Single replacements in a minibinder against a bacterial DUF4280 domain-containing protein

The starting design was a 75-residue minibinder with a short strand and flanking loops preceding its second helix. It had no confidently predicted position on its target, a bacterial DUF4280 domain-containing protein. All structures and binding outcomes described here came from computation, and none from measurement. Each variant carried one replacement and was compared with the incumbent, the best design up to that point.

Target sequence: MSGNLLHVQATVSCPHGGRVTVLPSQSRVLVAGQPVATLADLFTVAGCAFTAGTKPQPCVTVRWITPSARIRVNGSPALLQGSAGICQSAEQIPQGPPVVSVVQQRAVGL

Starting design: DQDVVNLVNEFLKEMYEKYGIDPGLQAGKPDSPSYAEDYISIFESMAEEVKDNPEAMRDIRRFIRRLRRIARRMQ

Predicted structure:
Amino acid sequence: MSGNLLHVQATVSCPHGGRVTVLPSQSRVLVAGQPVATLADLFTVAGCAFTAGTKPQPCVTVRWITPSARIRVNGSPALLQGSAGICQSAEQIPQGPPVVSVVQQRAVGL
Amino acid sequence: DQDVVNLVNEFLKEMYEKYGIDPGLQAGKPDSPSYAEDYISIFESMAEEVKDNPEAMRDIRRFIRRLRRIARRMQ
Repeated sequence: MSGNLLHVQATVSCPHGGRVTVLPSQSRVLVAGQPVATLADLFTVAGCAFTAGTKPQPCVTVRWITPSARIRVNGSPALLQGSAGICQSAEQIPQGPPVVSVVQQRAVGL
Repeated sequence: DQDVVNLVNEFLKEMYEKYGIDPGLQAGKPDSPSYAEDYISIFESMAEEVKDNPEAMRDIRRFIRRLRRIARRMQ
């Protein structure tokens, strides 16, 4: 399982189509010109309109479970494309895994 | 500090030119002496991913040793 490092501009969504956003916390390690995302960063969800029956239950945050075992940035484990996570409502009810879309551009050597 | 940024970015260019390996990484602005250790962890992971290319793996491991020496001097 190879894993590209996740960066703060990667396309990540919740299971209901909300967009995950990340505020960059460091600029020392970049991938594809963007700061690498870490377990210490805050991941929030915007634009989720999920309802459970008639009750709004939108995803609002992501909790990551399996970061890189080896790679650390600024003392925090880095996140990978394949990292497992859980999108959560404001009440911390699990809503399902985040969906990471791959922009596969290994420029040369594929 | 600035020298380490230059060394990492030059090594990444070399990996692209010699082997066609481009993980999309760049060294950014240094903000502490410990950032060399961040790159060591990244290059250790890269060495595992290219173990089918022993020449590339040897170059990566040699560069890791260089970074470790630099990290020790910055203690």

Variant 1. D31S, in a binder loop, left the modelled interface essentially unchanged. Serine removed a negative charge while keeping the position small and polar. Neither design could be placed reliably on the target, so no contact could be assigned to either side chain, and the starting design remained the incumbent.

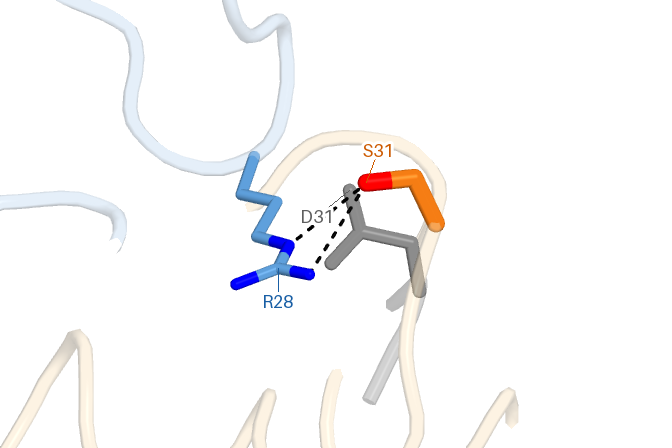
D31S near the target's Arg28, with the old side chain in gray, the new one in orange and the target in blue. The close-ups each come from a single predicted structure, whose polar contacts are dashed; the text goes by what most predictions agree on, which may be fewer bonds.

Variant 2. With A27G, in the binder's strand, predicted binding stayed about the same. The replacement removed a methyl group and gave the backbone more freedom. Gly27 grazed the target's Arg28 and Leu30, whereas the alanine design had no dependable placement. These faint contacts brought no clear advantage, and the alanine was retained.

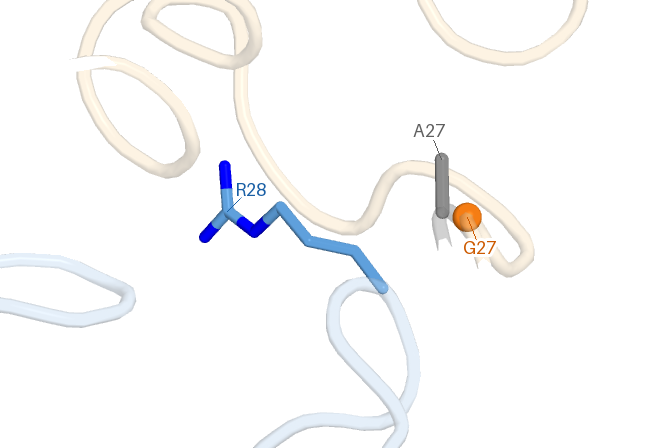
A27G beside the target's Arg28.

Variant 3. D38R, in the binder's second helix, was expected to give a weaker binder. It reversed the charge and lengthened the side chain considerably. The position of the binder was uncertain both before and after, so contacts could not explain the decline. Asp38 stayed.

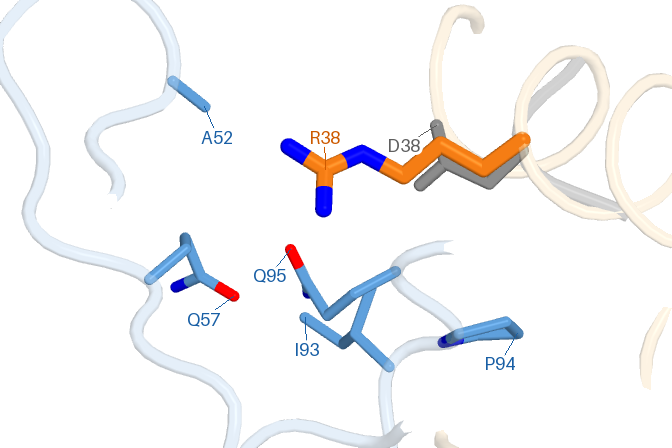
D38R with the target's Ala52, Gln57, Ile93, Pro94 and Gln95, the old binder superposed on the new pose.

Variant 4. The loop replacement S32E made no appreciable difference to the modelled interface. In place of the unresolved arrangement of the starting design, the longer, acidic Glu32 formed a hydrogen bond to the target's Ser27. A single polar contact from a loop may have offered little over contact with water, and the replacement was not kept.

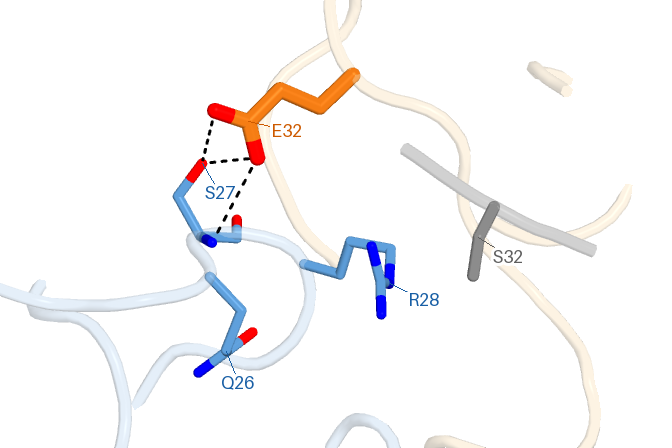
S32E with the target's Gln26, Ser27 and Arg28, the old binder superposed on the new pose.

Variant 5. K29G, in the loop after the binder's strand, improved the modelled interface. The lysine design had lacked a settled position, and Gly29 itself only brushed the target's Ser27, so direct contact hardly accounted for the gain. Glycine may have allowed a more suitable turn, or removing a positive charge may have eased the approach to the target's Arg28. This variant became the incumbent.

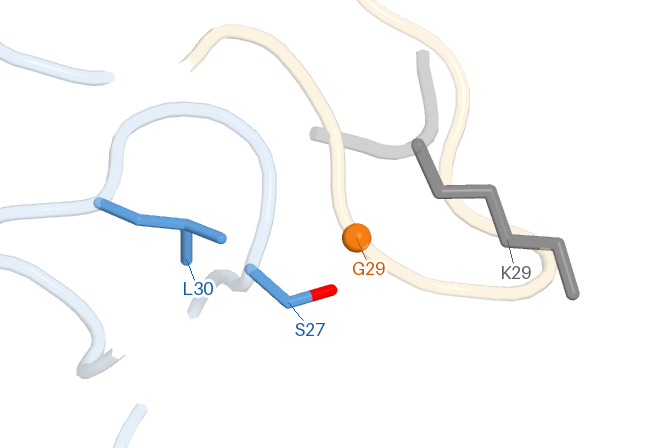
K29G with the target's Ser27 and Leu30, the old binder superposed on the new pose.

Variant 6. After P33L, at the start of the second helix, the design was expected to be a weaker binder. Pro33 had made no consistent contact with the target, yet the leucine variant could no longer be positioned with confidence. The effect was probably indirect: proline restricts the backbone and suits the first turn of a helix, so it may have held the neighbouring interface residues in shape. Pro33 was retained.

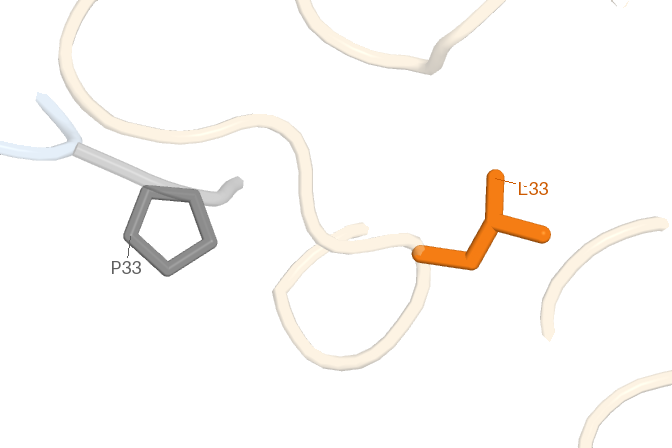
P33L superposed on the earlier design's pose, with no target residue close enough to be drawn.

Variant 7. The modelled interface deteriorated with A27M, in the binder's strand. Ala27 had made only marginal contact with the target's Arg28, and with methionine the placement became unreliable. Since glycine had been neutral here in the starting design, the position may have had room only for a small residue. The incumbent was unchanged.

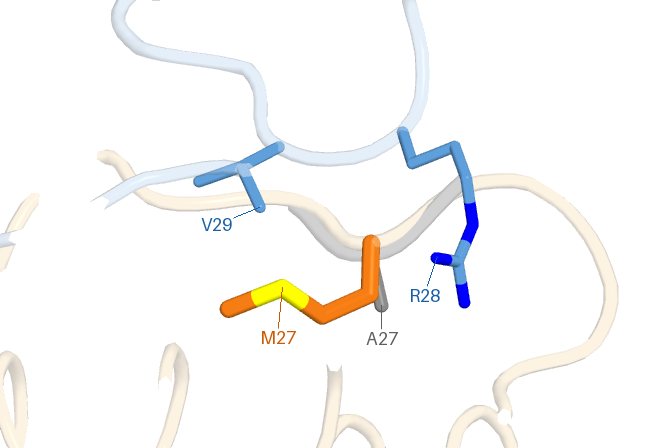
A27M beside the target's Arg28 and Val29.

Variant 8. G28N, in the loop directly after the strand, was expected to produce a stronger binder. The binder's Gly28 had formed a main-chain hydrogen bond with the target's Arg28. Asn28 preserved it, added a hydrogen bond to the backbone of the target's Ser27, and lay against the target's Arg28 and Leu30. A short, neutral amide thus appeared to supply both polar and surface contact where glycine had no side chain to offer. The new incumbent was K29G/G28N.

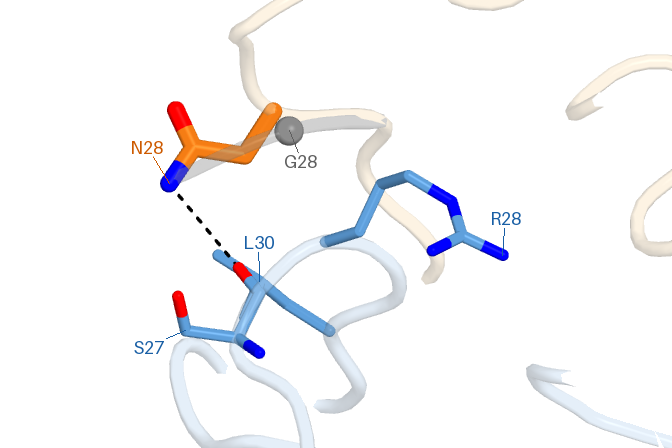
G28N with the target's Ser27, Arg28 and Leu30.

Variant 9. N28D, at the same loop position, caused the modelled interface to deteriorate. Asp28 kept the main-chain bond with the target's Arg28 but lost the bond to Ser27 and the packing against Arg28 and Leu30. No salt bridge formed despite the nearby arginine. Aspartate resembles asparagine in shape, but its charged side chain cannot donate a hydrogen bond and is costlier to shield from water, which may explain the losses. Asn28 was kept.

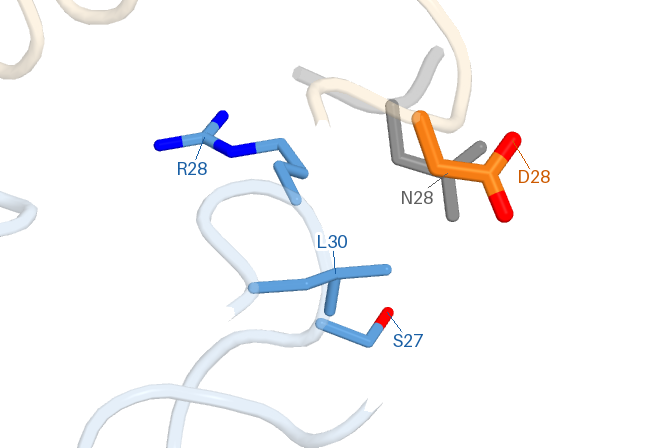
N28D with the target's Ser27, Arg28 and Leu30.

Variant 10. With Y39N, in the second helix, the design was expected to be a much weaker binder. Tyr39 had rested on the target's Val29 and hydrogen-bonded to the backbone of its Arg28. The asparagine variant had no well-defined position on the target. The short polar side chain probably could not replace the ring's nonpolar cover of the valine, and the tyrosine stayed.

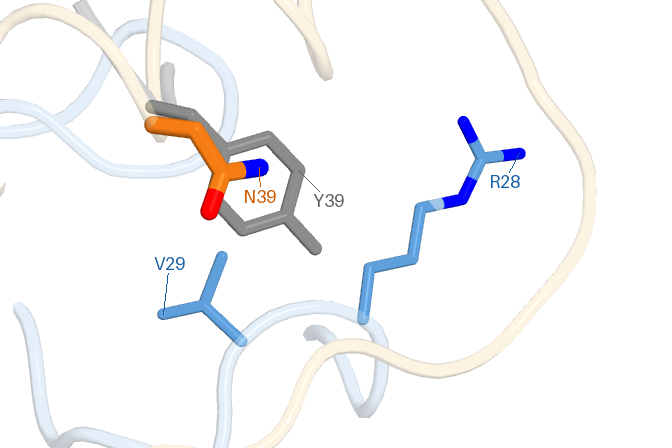
Y39N with the target's Arg28 and Val29.

Variant 11. The modelled interface deteriorated sharply with D38F, also in the second helix. Asp38 had formed a salt bridge with the target's Arg28, packed against Val73 and hydrogen-bonded to the backbone of Asn74. With phenylalanine, no dependable arrangement of the complex remained. The ring offered no polar group and was probably too bulky for this spot. The variant was discarded.

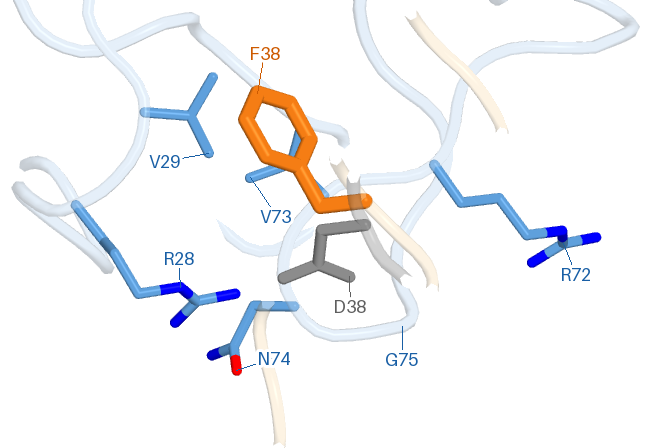
D38F superposed on the earlier design's pose, with the target's Arg28, Val29, Arg72, Val73, Asn74 and Gly75.

Variant 12. D38S, at the same helical position, greatly improved the modelled interface. Ser38 gave up the salt bridge with the target's Arg28 but kept the packing on Val73 and the bond to the Asn74 backbone. Elsewhere, the binder's Ser34 gained a hydrogen bond to the target's Asn74, and the binder's Pro30 gained packing and a backbone hydrogen bond with the target's Arg28. Three other contacts disappeared: the binder's Leu25 no longer packed on the target's Val31, and the binder's Asn28 and Tyr39 lost their bonds to the target backbone at Ser27 and Arg28, respectively. The smaller, uncharged side chain may have let the helix settle into a better fit that outweighed these losses. K29G/G28N/D38S became the incumbent.

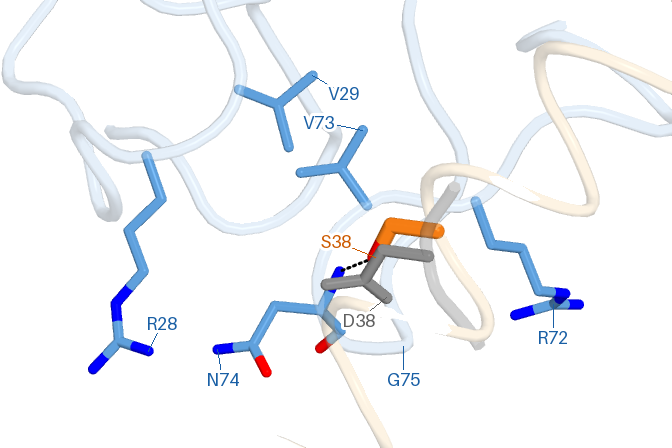
D38S with the target's Arg28, Val29, Arg72, Val73, Asn74 and Gly75.

Variant 13. S38N was expected to yield a far weaker binder. Asn38 still bonded to the backbone of the target's Asn74 but no longer packed on Val73. The binder's Ser34 lost its contacts with Asn74, and its Tyr35 came away from the target's Gln26. The binder's Asn28 and Tyr39 recovered their earlier bonds to the target backbone, and Asn28 again touched the target's Leu30, but this did not compensate. As asparagine is neutral and close to aspartate in size, the result suggested that serine's advantage involved its smallness and not merely its lack of charge. Ser38 stayed.

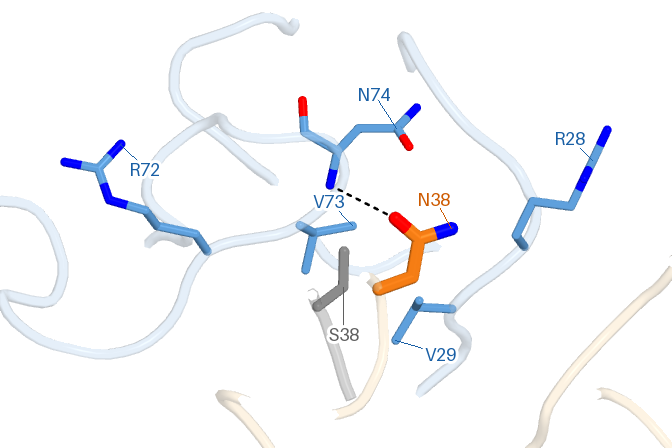
S38N with the target's Arg28, Val29, Arg72, Val73 and Asn74.

Variant 14. Y39R, in the second helix, brought a large deterioration of the modelled interface. In the incumbent, Tyr39 contacted the target only by packing on Val29, and with arginine the binder could not be placed reliably. Both a short and a long polar side chain had now fared poorly here, consistent with a need for a broad, largely nonpolar surface over the valine. Tyr39 was retained.

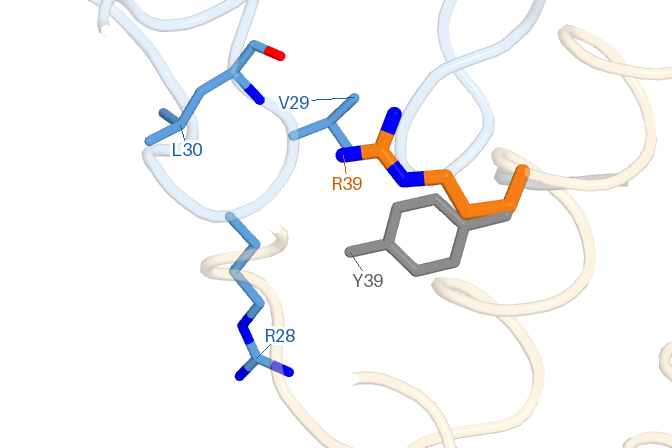
Y39R superposed on the earlier design's pose, with the target's Arg28, Val29 and Leu30.

Variant 15. With S38P, the design was expected to be a much weaker binder. Pro38 packed on the target's Val29 as well as Val73, but the hydrogen bond to the Asn74 backbone was gone. The binder's Ser34 also lost its hold on Asn74, and its Pro30 stopped packing on the target's Arg28. The binder's Asn28 and Tyr39 regained the same contacts as in the S38N variant. Proline has no hydroxyl and tends to distort a helix beyond its first turn, and either property could have outweighed the added packing. The incumbent stood.

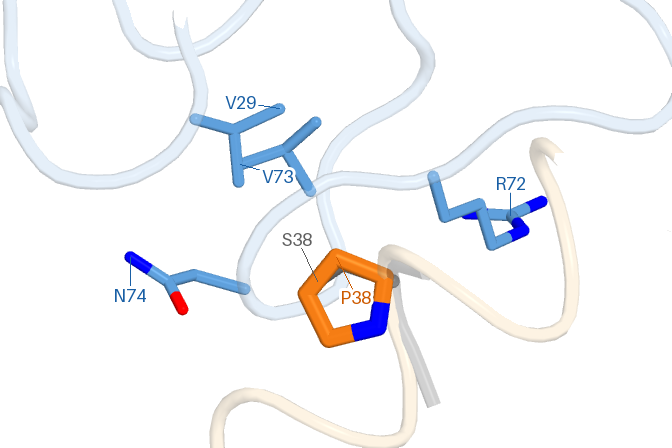
S38P with the target's Val29, Arg72, Val73 and Asn74.

Variant 16. The modelled interface deteriorated markedly with S41V, one turn further along the helix. Ser41 had packed on the target's Ile71 and hydrogen-bonded to the backbone of Arg72, whereas Val41 kept only the packing. Although valine might seem a natural partner for isoleucine, it probably left a backbone polar group unpaired, and its branched shape may have fitted less well. The serine was kept.

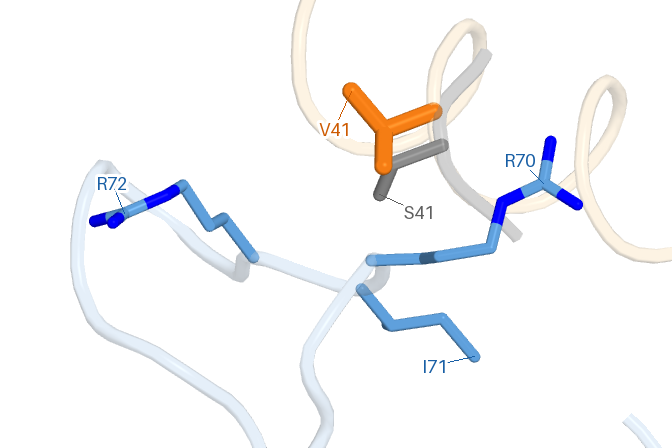
S41V with the target's Arg70, Ile71 and Arg72.

Variant 17. M46T, later in the second helix, was expected to make a weaker binder. Met46 had lain against Leu110, the target's last residue, and Thr46 made no persistent contact. The shorter, more polar threonine apparently could not reach this hydrophobic partner. The binder's Asn28 regained its bond to the backbone of the target's Ser27, without offsetting the loss. Met46 remained.

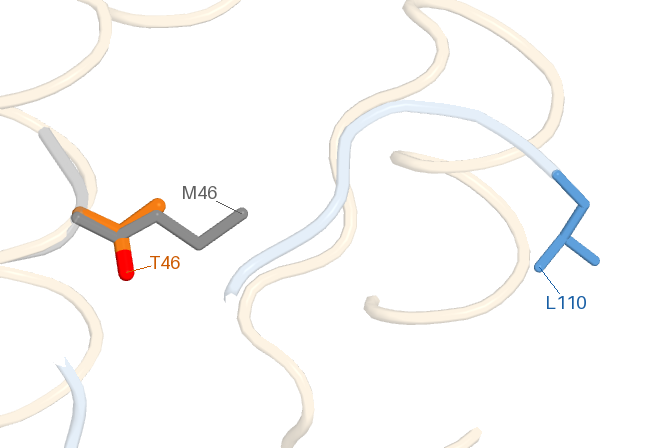
M46T beside the target's Leu110.

Variant 18. Y35W, early in the second helix, led to a severe deterioration of the modelled interface. Tyr35 had packed among the target's Gln26, Arg28, Val29 and Asn74 and hydrogen-bonded to Asn74. Trp35 kept that packing and extended it to Val73, but lost the hydrogen bond. The binder's Ser34 and Met46 also stopped packing on the target's Asn74 and Leu110, respectively, while its Tyr39 regained the bond to the target's Arg28 backbone. The larger ring may have shifted the helix, so that more local contact meant a poorer overall fit. Tyr35 stayed.

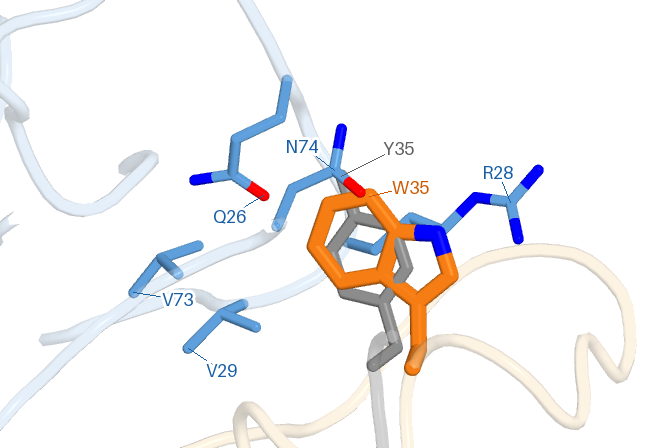
Y35W with the target's Gln26, Arg28, Val29, Val73 and Asn74.

Variant 19. D22K, in the loop before the binder's strand, left predicted binding about where it was. Asp22 had packed on the target's Arg106 and formed a salt bridge with it. Lys22 lost both contacts and instead made a main-chain hydrogen bond with the target's Gly109. The salt bridge therefore seemed dispensable, or else the new bond made up for it. The incumbent was retained.

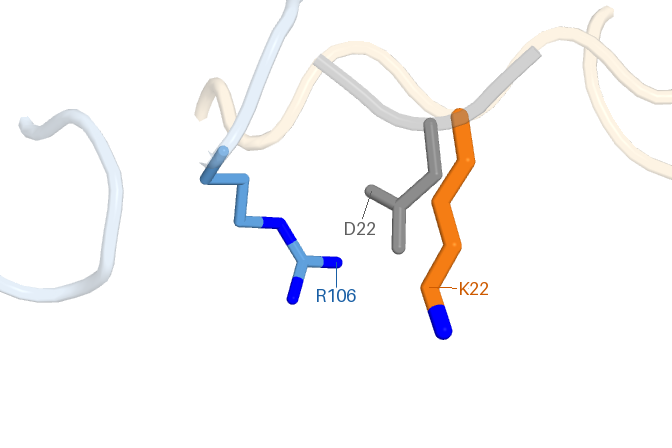
D22K beside the target's Arg106.

The best design overall was K29G/G28N/D38S. It had a confidently predicted interface and was expected to be a much stronger binder than the starting design.

Final design: DQDVVNLVNEFLKEMYEKYGIDPGLQANGPDSPSYAESYISIFESMAEEVKDNPEAMRDIRRFIRRLRRIARRMQ

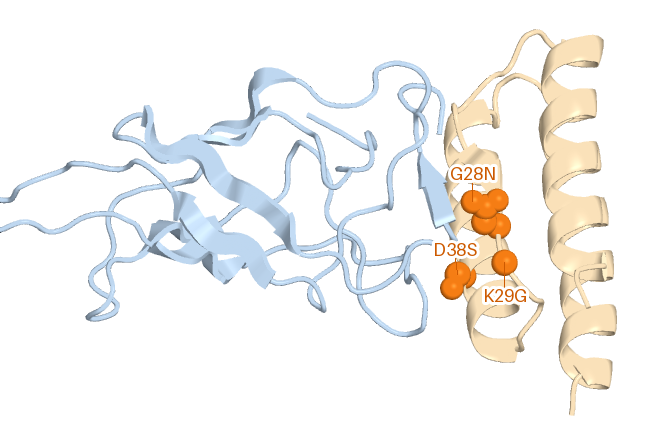
The final complex, with the target in pale blue, the binder in pale orange and the side chains that differ from the start as orange spheres.

The predictions favored a binder that combined backbone pairing with a closely fitted helix. The binder's Gly24, Gln26 and Asn28 paired through their main chains with the target's Ala32, Leu30 and Arg28, respectively, flanked by bonds from the binder's Pro23 to the target's Ala107 and from its Pro30 to the target's Arg28. In this part of the binder, the models preferred a small residue at 27, a neutral amide at 28, glycine at 29 and proline at 33.

Along the binder's helix, the predictions favored small hydroxyl side chains facing the target's stretch from Ile71 to Asn74. Ser38 and Ser41 each combined packing with a hydrogen bond to the target backbone, and Ser34 and Ser45, neither of which was varied, contacted the target's Asn74 and Ile71, respectively. Tyrosine was preferred at binder position 35, where it both packed and bonded to the target's Asn74, and at 39, where it covered the target's Val29. A long hydrophobic side chain at binder position 46 reached the target's Leu110. The models disfavored larger residues or proline at 38, valine at 41, tryptophan at 35, polar substitutes for the ring at 39, a short side chain at 46 and a negative charge at 28. Salt bridges to the target's Arg28 and Arg106 could each be given up without a predicted penalty, suggesting that close fit and well-placed hydrogen bonds mattered more here than charge pairing.